A tryptophan one residue from the end of the chain offers a broad aromatic face at this site on LppU, a lipoprotein from Mycobacteroides. The rest of the site is a mix of strands and loops, rich in nonpolar side chains. The sequence used may cover only one domain of the protein.

Target: MKITGKSKDAALALTDCNAPDTTHRIIQRVATPNECVRDADRRYYRNTAAGEWTACLDIYWNINDCLSVTNEGTHRVACNDSAAPIRIRATKLVLGVANAQMCPVGYPHPVRQYTICTEAQGWQ

Starting 73-residue minibinder: NYDFKSYKSLLKAIILAIGMPESVLKSAKLFLLDEDENKYRVEVEFKSGKKLAVTVQVFKNGIVRFLSHEKLN

In silico complex, binder last:
Amino acid sequence: MKITGKSKDAALALTDCNAPDTTHRIIQRVATPNECVRDADRRYYRNTAAGEWTACLDIYWNINDCLSVTNEGTHRVACNDSAAPIRIRATKLVLGVANAQMCPVGYPHPVRQYTICTEAQGWQ
Amino acid sequence: NYDFKSYKSLLKAIILAIGMPESVLKSAKLFLLDEDENKYRVEVEFKSGKKLAVTVQVFKNGIVRFLSHEKLN
Repeated sequence: MKITGKSKDAALALTDCNAPDTTHRIIQRVATPNECVRDADRRYYRNTAAGEWTACLDIYWNINDCLSVTNEGTHRVACNDSAAPIRIRATKLVLGVANAQMCPVGYPHPVRQYTICTEAQGWQ
Repeated sequence: NYDFKSYKSLLKAIILAIGMPESVLKSAKLFLLDEDENKYRVEVEFKSGKKLAVTVQVFKNGIVRFLSHEKLN
């Protein structure tokens, strides 16, 4: 389940789970990037004729699904796709404080107090 | 909190966390990208001759967040 709020307070998004290329969820909609909760994974800023706005984003992890994260974007990939040199699988959600023995690689969210634990599926 | 005593110790911890077996690595280098955010670049050369760069963020609790990768050859 994802959480998107309306307005500036909290975000719960039920995105189309059938969309195979969905990689992020909007957790807040604010005017400027500095208004995002500090542990948001990414910020998408627009300055249009209607004014400034920012989407505050988390990576949309599905347990056991793999993502390839690059400077140019985040893509769903098969966990065994050897053409992607690094494939990151979400393994579990830990509420509260996590540590490196539980999650050597992961996405900590210290303000919202949860961590997505991950495991690299390949190397080279 | 997680303090590393040396550059080599941090590099080894990152390689272990991201799951690269040392048996397939020819060499690795660690570069500091952002001291305030604890962001690092790790450039590896595999024994196969392939080269890869990985960008990570290291949290005080020792968790490594993967940020990006880039083929170098």

Every structure here was computed, and every change in binding was a prediction rather than a measurement. A script chose the mutations, all in the binder, and each design was built on and compared with the best one so far, called the parent.

In the starting model, the binder's fourth strand ran along the target, with Val64 making backbone hydrogen bonds to target Pro104 and Gly106. Binder Met20, Pro21 and Phe46 gathered around the tryptophan, target Trp123.

## Design 1: I63S

Binder Ile63, in the fourth strand, lay against target Ala98, Asn99, Cys103, Gly106 and Pro108. With serine there, predicted binding was far weaker. No reliable complex emerged, probably because a small polar side chain could not cover the largely nonpolar surface that isoleucine had buried. The starting design remained the parent.

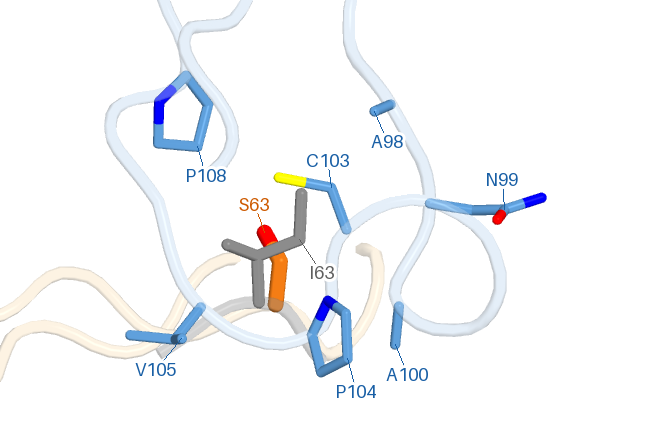
I63S beside target Ala98, Asn99, Cys103 and Pro108, with the old side chain gray, the new one orange and target residues blue. In every panel, a dashed line is a polar contact in that particular model; the description keeps to bonds found in a majority of the models.

## Design 2: F59L

In the binder's third strand, Phe59 rested on target Pro108. The leucine variant scored below the parent and was dropped. Leu59 still reached Pro108, while binder Ile63 shifted from target Ala98 toward Ala100 and Val105. Aromatic rings stack well on proline, and leucine may have been a poorer match.

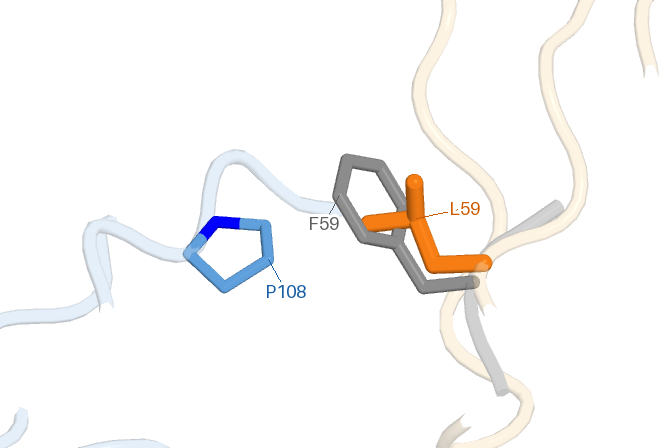
F59L and target Pro108.

## Design 3: R65K

Binder Arg65, in the fourth strand, formed a salt bridge with target Asp41 and leaned on Tyr107. Lysine was favored by the calculation. It kept both interactions and added contact with target Pro108. Elsewhere, binder Ile63 reached target Val105, and the backbone of binder Gly19 hydrogen-bonded to target Trp123. The slimmer side chain may have settled more closely while still supplying the positive charge. This design became the parent.

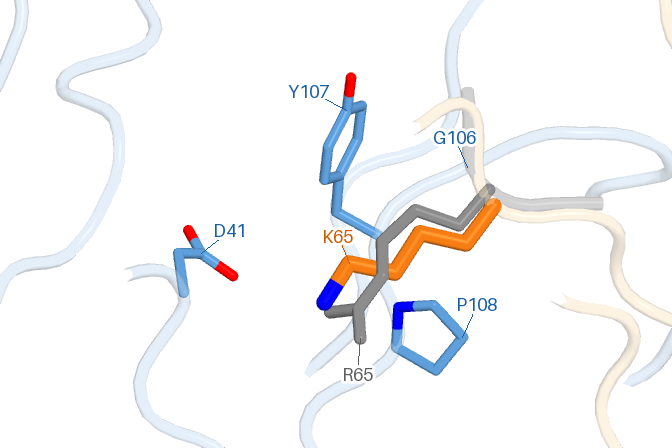
R65K with target Asp41, Gly106, Tyr107 and Pro108.

## Design 4: M20I+N61S+F66I+H69A

In the binder's loops, Met20 touched target Trp123 and Asn61 hydrogen-bonded to the backbone of target Ala98. In the fourth strand, Phe66 covered target Val69, Ile86 and Ile88, while His69 hydrogen-bonded to Val69 and touched Ile86. Together the mutations gave a better predicted binder, which became the parent.

Ile20 stayed on Trp123, and Ser61 made a backbone hydrogen bond with target Ala100. Ile66 traded Val69 for target Val105 and retained the backbone bond from this position to target Tyr107. Ala69 kept both the backbone pairing with Val69 and the Ile86 contact. Smaller side chains may have let the strand sit more snugly, but no single mutation could be credited.

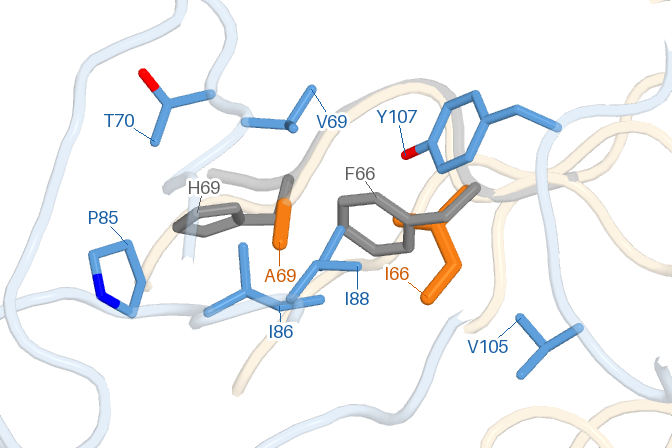
F66I and H69A among target Val69, Ile86, Ile88, Val105 and Tyr107.

## Design 5: S48A+I63Q+L67A+K71E

Binder Ser48, in a loop, and Leu67, in the fourth strand, only grazed target Gln124 and Val69, respectively. Binder Ile63 occupied its patch around target Cys103 and Pro108, and binder Lys71 touched target Pro85 and hydrogen-bonded to the backbone of Ala83. The calculation strongly disfavored this set, and it was discarded. It yielded no dependable binding mode. Given design 1, a polar residue at 63 was the leading suspect, though the others could have contributed.

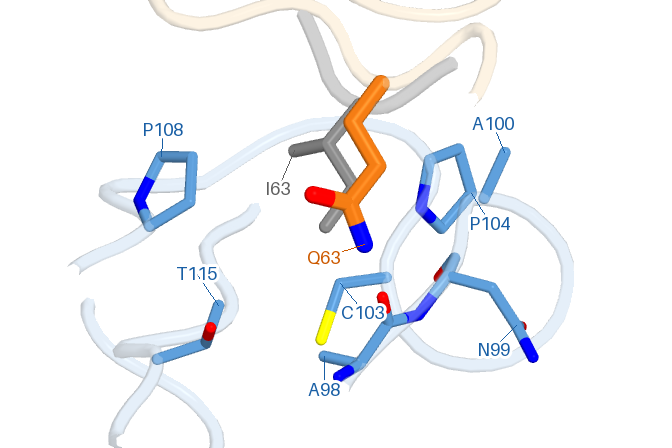
I63Q superimposed on the parent complex, near target Ala98, Asn99, Cys103 and Pro108.

## Design 6: A69R

Binder Ala69 paired with the backbone of target Val69 and faced Ile86. Arginine was predicted to destabilize the complex severely, so alanine stayed. The model could not place the binder with confidence. Histidine had fitted here earlier, which suggested that the trouble was arginine's length and full charge in nonpolar surroundings.

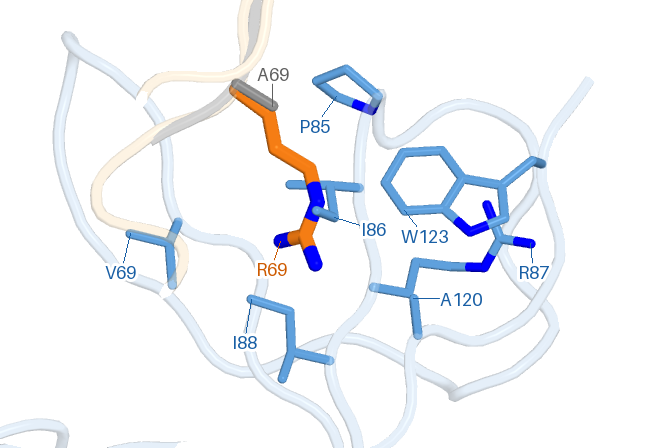
A69R overlaid on the parent complex, with target Val69, Pro85, Ile86 and Trp123.

## Design 7: S68L

Binder Ser68, in the fourth strand, touched target Thr70 and hydrogen-bonded to Asn71. Predicted binding was essentially unchanged with leucine. Leu68 lay against both residues, and binder Glu70 also packed against Asn71, so added packing plausibly offset the lost hydrogen bond. The parent kept its serine.

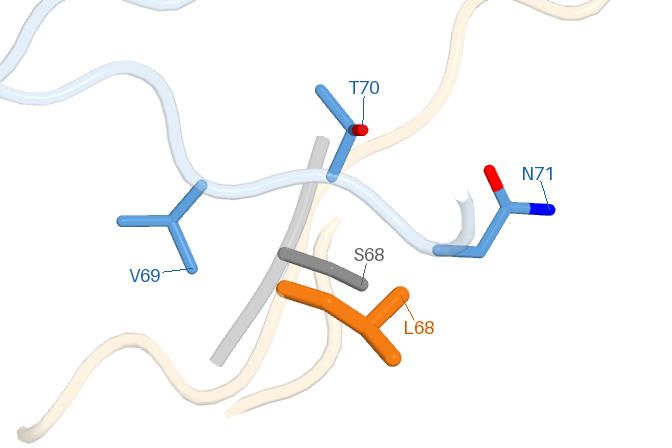
S68L beside target Val69, Thr70 and Asn71.

## Design 8: F46L+K65S+A69R+E70R

Binder Phe46, in the second strand, lay on target Trp123 and Gln124. Along the binder's fourth strand, Lys65 paired with target Asp41, Ala69 with the backbone of target Val69, and Glu70 hydrogen-bonded to target Asn71. The combination scored far below the parent and was set aside. No trustworthy complex was obtained. A69R had done as much alone, so little could be learned about the rest, although serine at 65 could not have kept the salt bridge.

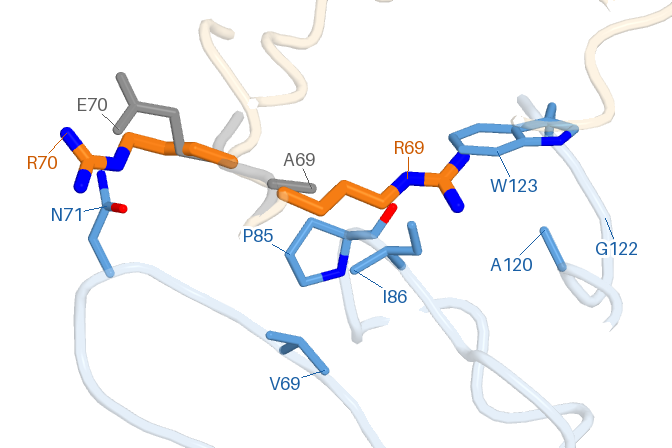
A69R and E70R superimposed on the parent complex, near target Val69, Asn71, Ile86 and Trp123.

## Design 9: G62T

At the start of the fourth strand, binder Gly62 brushed target Ala100 and Pro104. Threonine made a poorer predicted binder and was not kept. Its contacts were just as slight and did not explain the result. The backbone leaving the preceding loop may have needed a shape that is easy for glycine and awkward for a beta-branched residue.

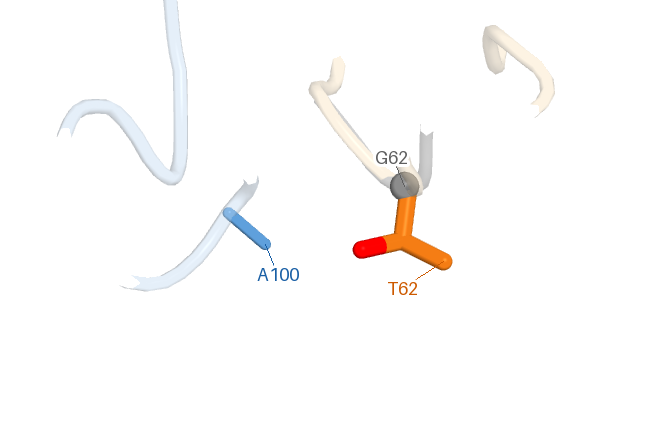
G62T next to target Ala100.

## Design 10: Y2R

Binder Tyr2, in the N-terminal loop, had no consistent contact with the target. The arginine variant scored about level with the parent, which was retained. Arg2 merely skimmed target Ala100, apparently too peripheral to matter.

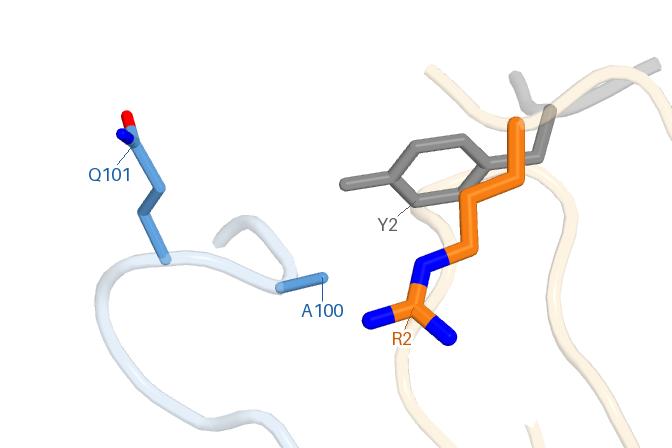
Y2R with target Ala100 and Gln101.

## Design 11: L52M

From the third strand, binder Leu52 pressed against target Trp123. The calculation was indifferent to methionine, and leucine stayed. Met52 touched the same ring, suggesting that either medium-sized nonpolar side chain could serve.

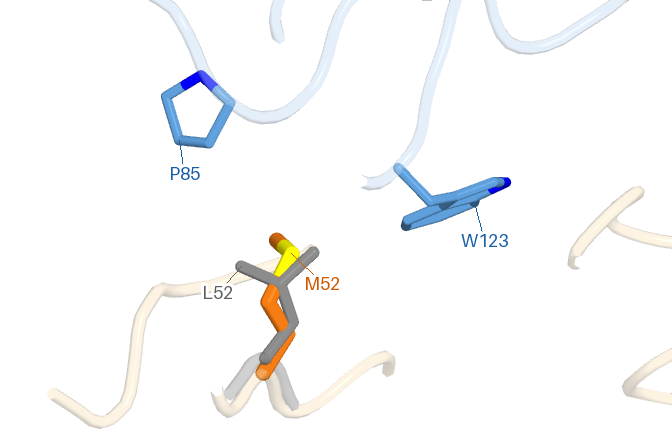
L52M near target Pro85 and Trp123.

## Design 12: F46Y

Binder Phe46 contacted target Trp123 and Gln124. Adding a hydroxyl weakened predicted binding, and the parent stood. Tyr46 kept both contacts and gained a hydrogen bond to the Trp123 backbone. However, binder Ala69 switched its backbone pairing from target Val69 to Asn71, and binder Ser68 left target Thr70. The new bond may have come at the cost of displacing the fourth strand.

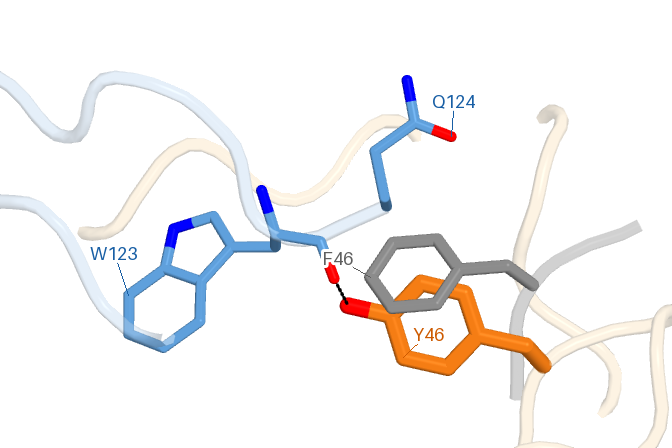
F46Y against target Trp123 and Gln124.

## Design 13: L52A+K65L+S68R

Binder Leu52 touched target Trp123, binder Lys65 bridged to target Asp41 across Tyr107 and Pro108, and binder Ser68 met target Thr70 and Asn71. This design was a much poorer predicted binder and went no further.

Ala52 had no lasting target contact, Leu65 held only Tyr107, and Arg68 made glancing contact with target Val69 and Asn71. Binder Ser61 also lost its backbone bond to target Ala100. Losing both the salt bridge and some tryptophan packing probably hurt, but their shares could not be separated.

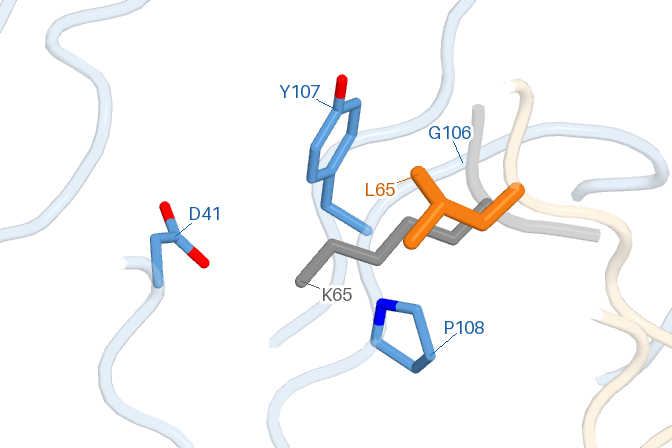
K65L with target Asp41, Gly106, Tyr107 and Pro108.

## Design 14: F46L+I66F+A69H

Binder Phe46 lay on target Trp123 and Gln124, binder Ile66 on target Ile86, Ile88 and Val105, and binder Ala69 by target Val69 and Ile86. The last two mutations restored starting residues. The set was disfavored by the calculation and not carried forward.

Leu46 touched only Gln124. Phe66 regained Val69 but gave up Val105, and His69 recovered its additional hydrogen bond to the Val69 backbone. The result was consistent with a preference for the smaller pair at 66 and 69, but F46L could equally have been responsible.

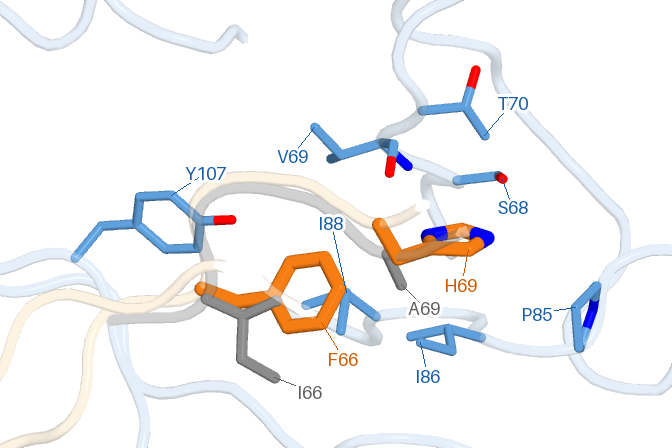
I66F and A69H among target Val69, Ile86, Ile88 and Tyr107.

## Design 15: I20T+K50P+L52H+A69R

Binder Ile20 and Leu52 both contacted target Trp123, binder Lys50 in the third strand touched target Gln124, and binder Ala69 paired with target Val69. Predicted binding fell steeply, leaving the parent in place.

The binder adopted a different pose. Thr20 hydrogen-bonded to the backbone of target Leu95, His52 met target Leu95 and Gln113, and Pro50 made no regular contact. Arg69 lay on target Leu95 and Tyr114, close to the like charge of target Arg112. Arginine at 69 and more polar residues facing Trp123 had probably made the original arrangement untenable.

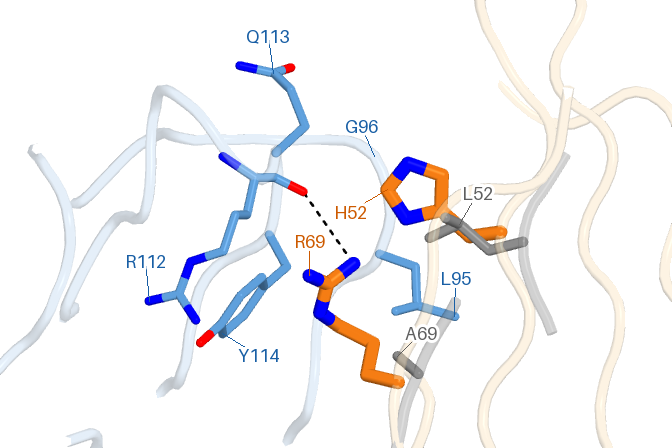
A69R and L52H with the two binders superimposed, near target Leu95, Arg112, Gln113 and Tyr114.

## Design 16: A17N+I63F+A69L

Binder Ala17, in the first helix, sat against target Pro104. Binder Ile63 filled the patch around target Cys103, Val105 and Pro108, and binder Ala69 faced target Ile86. The calculation placed this design far below the parent, and it was dropped. No well-defined complex formed in the model. Each mutation added bulk at an existing contact, so crowding was plausible, though it could not be assigned to one position.

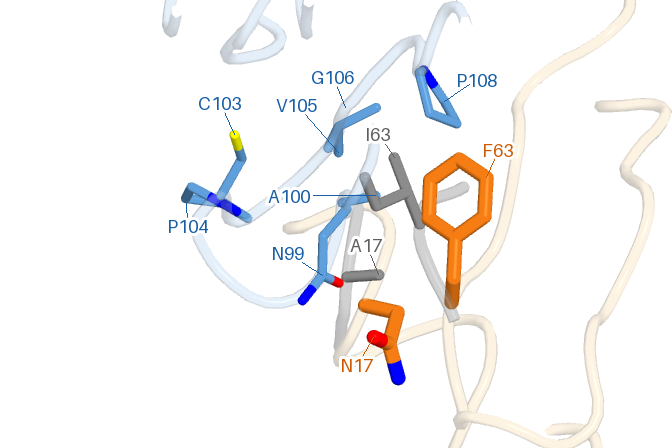
I63F and A17N near target Cys103, Pro104, Val105 and Pro108.

## Design 17: I63R

Binder Ile63 touched target Ala98, Asn99, Cys103, Val105, Gly106 and Pro108. Arginine was strongly disfavored by the calculation, and isoleucine was retained. The binder's placement again became uncertain, likely because the patch offered no acidic partner for a buried charge. Taken with the serine, glutamine and phenylalanine designs, this pointed to a need for both nonpolar character and a close fit.

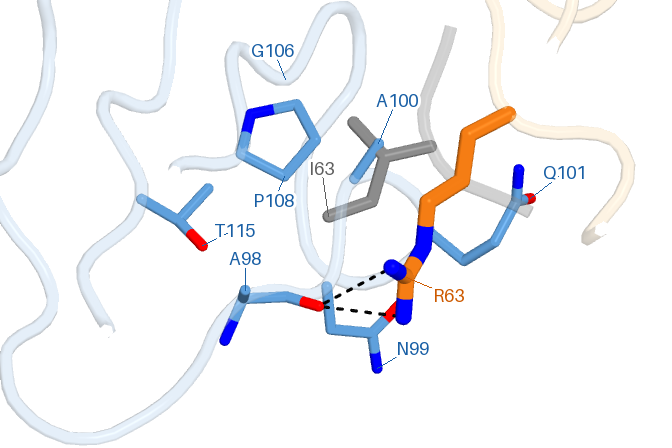
I63R overlaid on the parent complex, beside target Ala98, Asn99, Gly106 and Pro108.

## Design 18: S61Q

From its loop, binder Ser61 made a backbone hydrogen bond with target Ala100. Glutamine was predicted to destabilize the complex and was not adopted. Gln61 preserved that bond and added contact with target Asn99, so the contacts offered no explanation. Confining a longer, flexible polar side chain may have cost more than it returned.

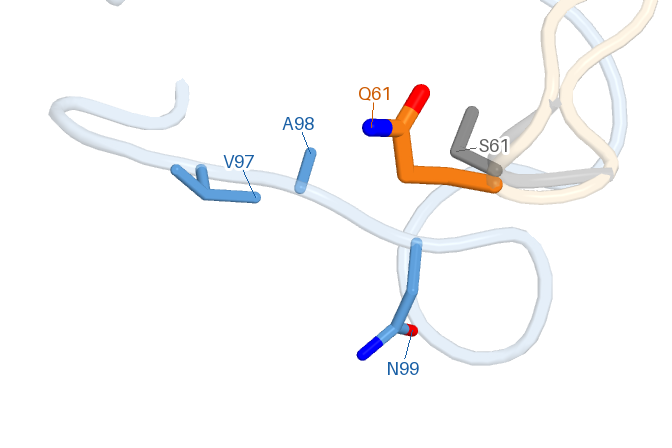
S61Q with target Val97, Ala98 and Asn99.

## Design 19: I18L+F46Q+V54I

All three binder positions bordered target Trp123. Ile18, in the first helix, touched it and bonded to it through the backbone, Phe46 lay on it and on target Gln124, and Val54 met it from the third strand. Predicted binding was stronger, and the mutations were kept.

Leu18 retained the backbone bond without the packing, and Ile54 stayed on the ring. Gln46 left Trp123 but lay along Gln124 and hydrogen-bonded to its backbone. Binder Pro21 and Val24 closed in on Trp123, with Val24 also reaching Gln124, while binder Ile63 lost target Val105. The target's tail seemed better enclosed, a gain attributable only to the set as a whole.

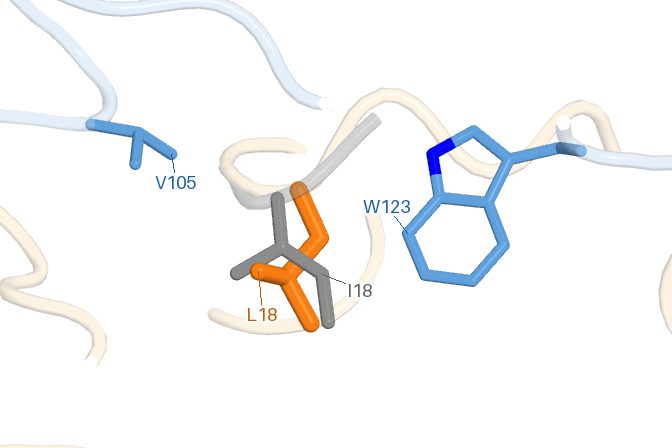
I18L near target Val105 and Trp123.

## What the predictions favor

Design 19 was the best overall. It scored far above the start, with a confidently modelled interface, and carried I18L+M20I+F46Q+V54I+N61S+R65K+F66I+H69A.

Final binder: NYDFKSYKSLLKAIILALGIPESVLKSAKLFLLDEDENKYRVEVEQKSGKKLAITVQVFKSGIVKILSAEKLN

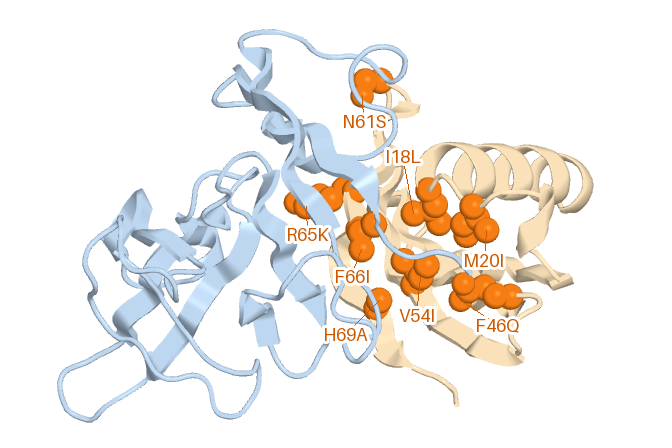
The final complex, with the target pale blue, the binder pale orange and side chains that differ from the start shown as orange spheres.

The predictions favored a binder whose fourth strand was hydrogen-bonded to the target through the backbone at positions 64, 66 and 69. Along that strand they favored glycine at 62, isoleucine at 63 against target Cys103 and Pro108, and a positive charge at 65 for target Asp41, with lysine ahead of arginine. The best design placed isoleucine at 66 and alanine at 69 on the target's nonpolar surface, though these arrived as part of a set. Nearby, phenylalanine at 59 suited target Pro108 better than leucine, and serine at 61 did better than glutamine.

Around target Trp123, the calculations favored a nonpolar enclosure from binder positions 20, 21, 24, 52 and 54, accompanied by glutamine at 46 bonding to target Gln124. Positions 2, 52 and 68 each tolerated the one substitution tested there alone.

The changes most clearly to avoid were serine or arginine at 63 and arginine at 69, followed by threonine at 62 and tyrosine at 46. An added hydrogen bond or contact did not by itself improve predicted binding, and the models generally preferred side chains that left the fourth strand closely seated.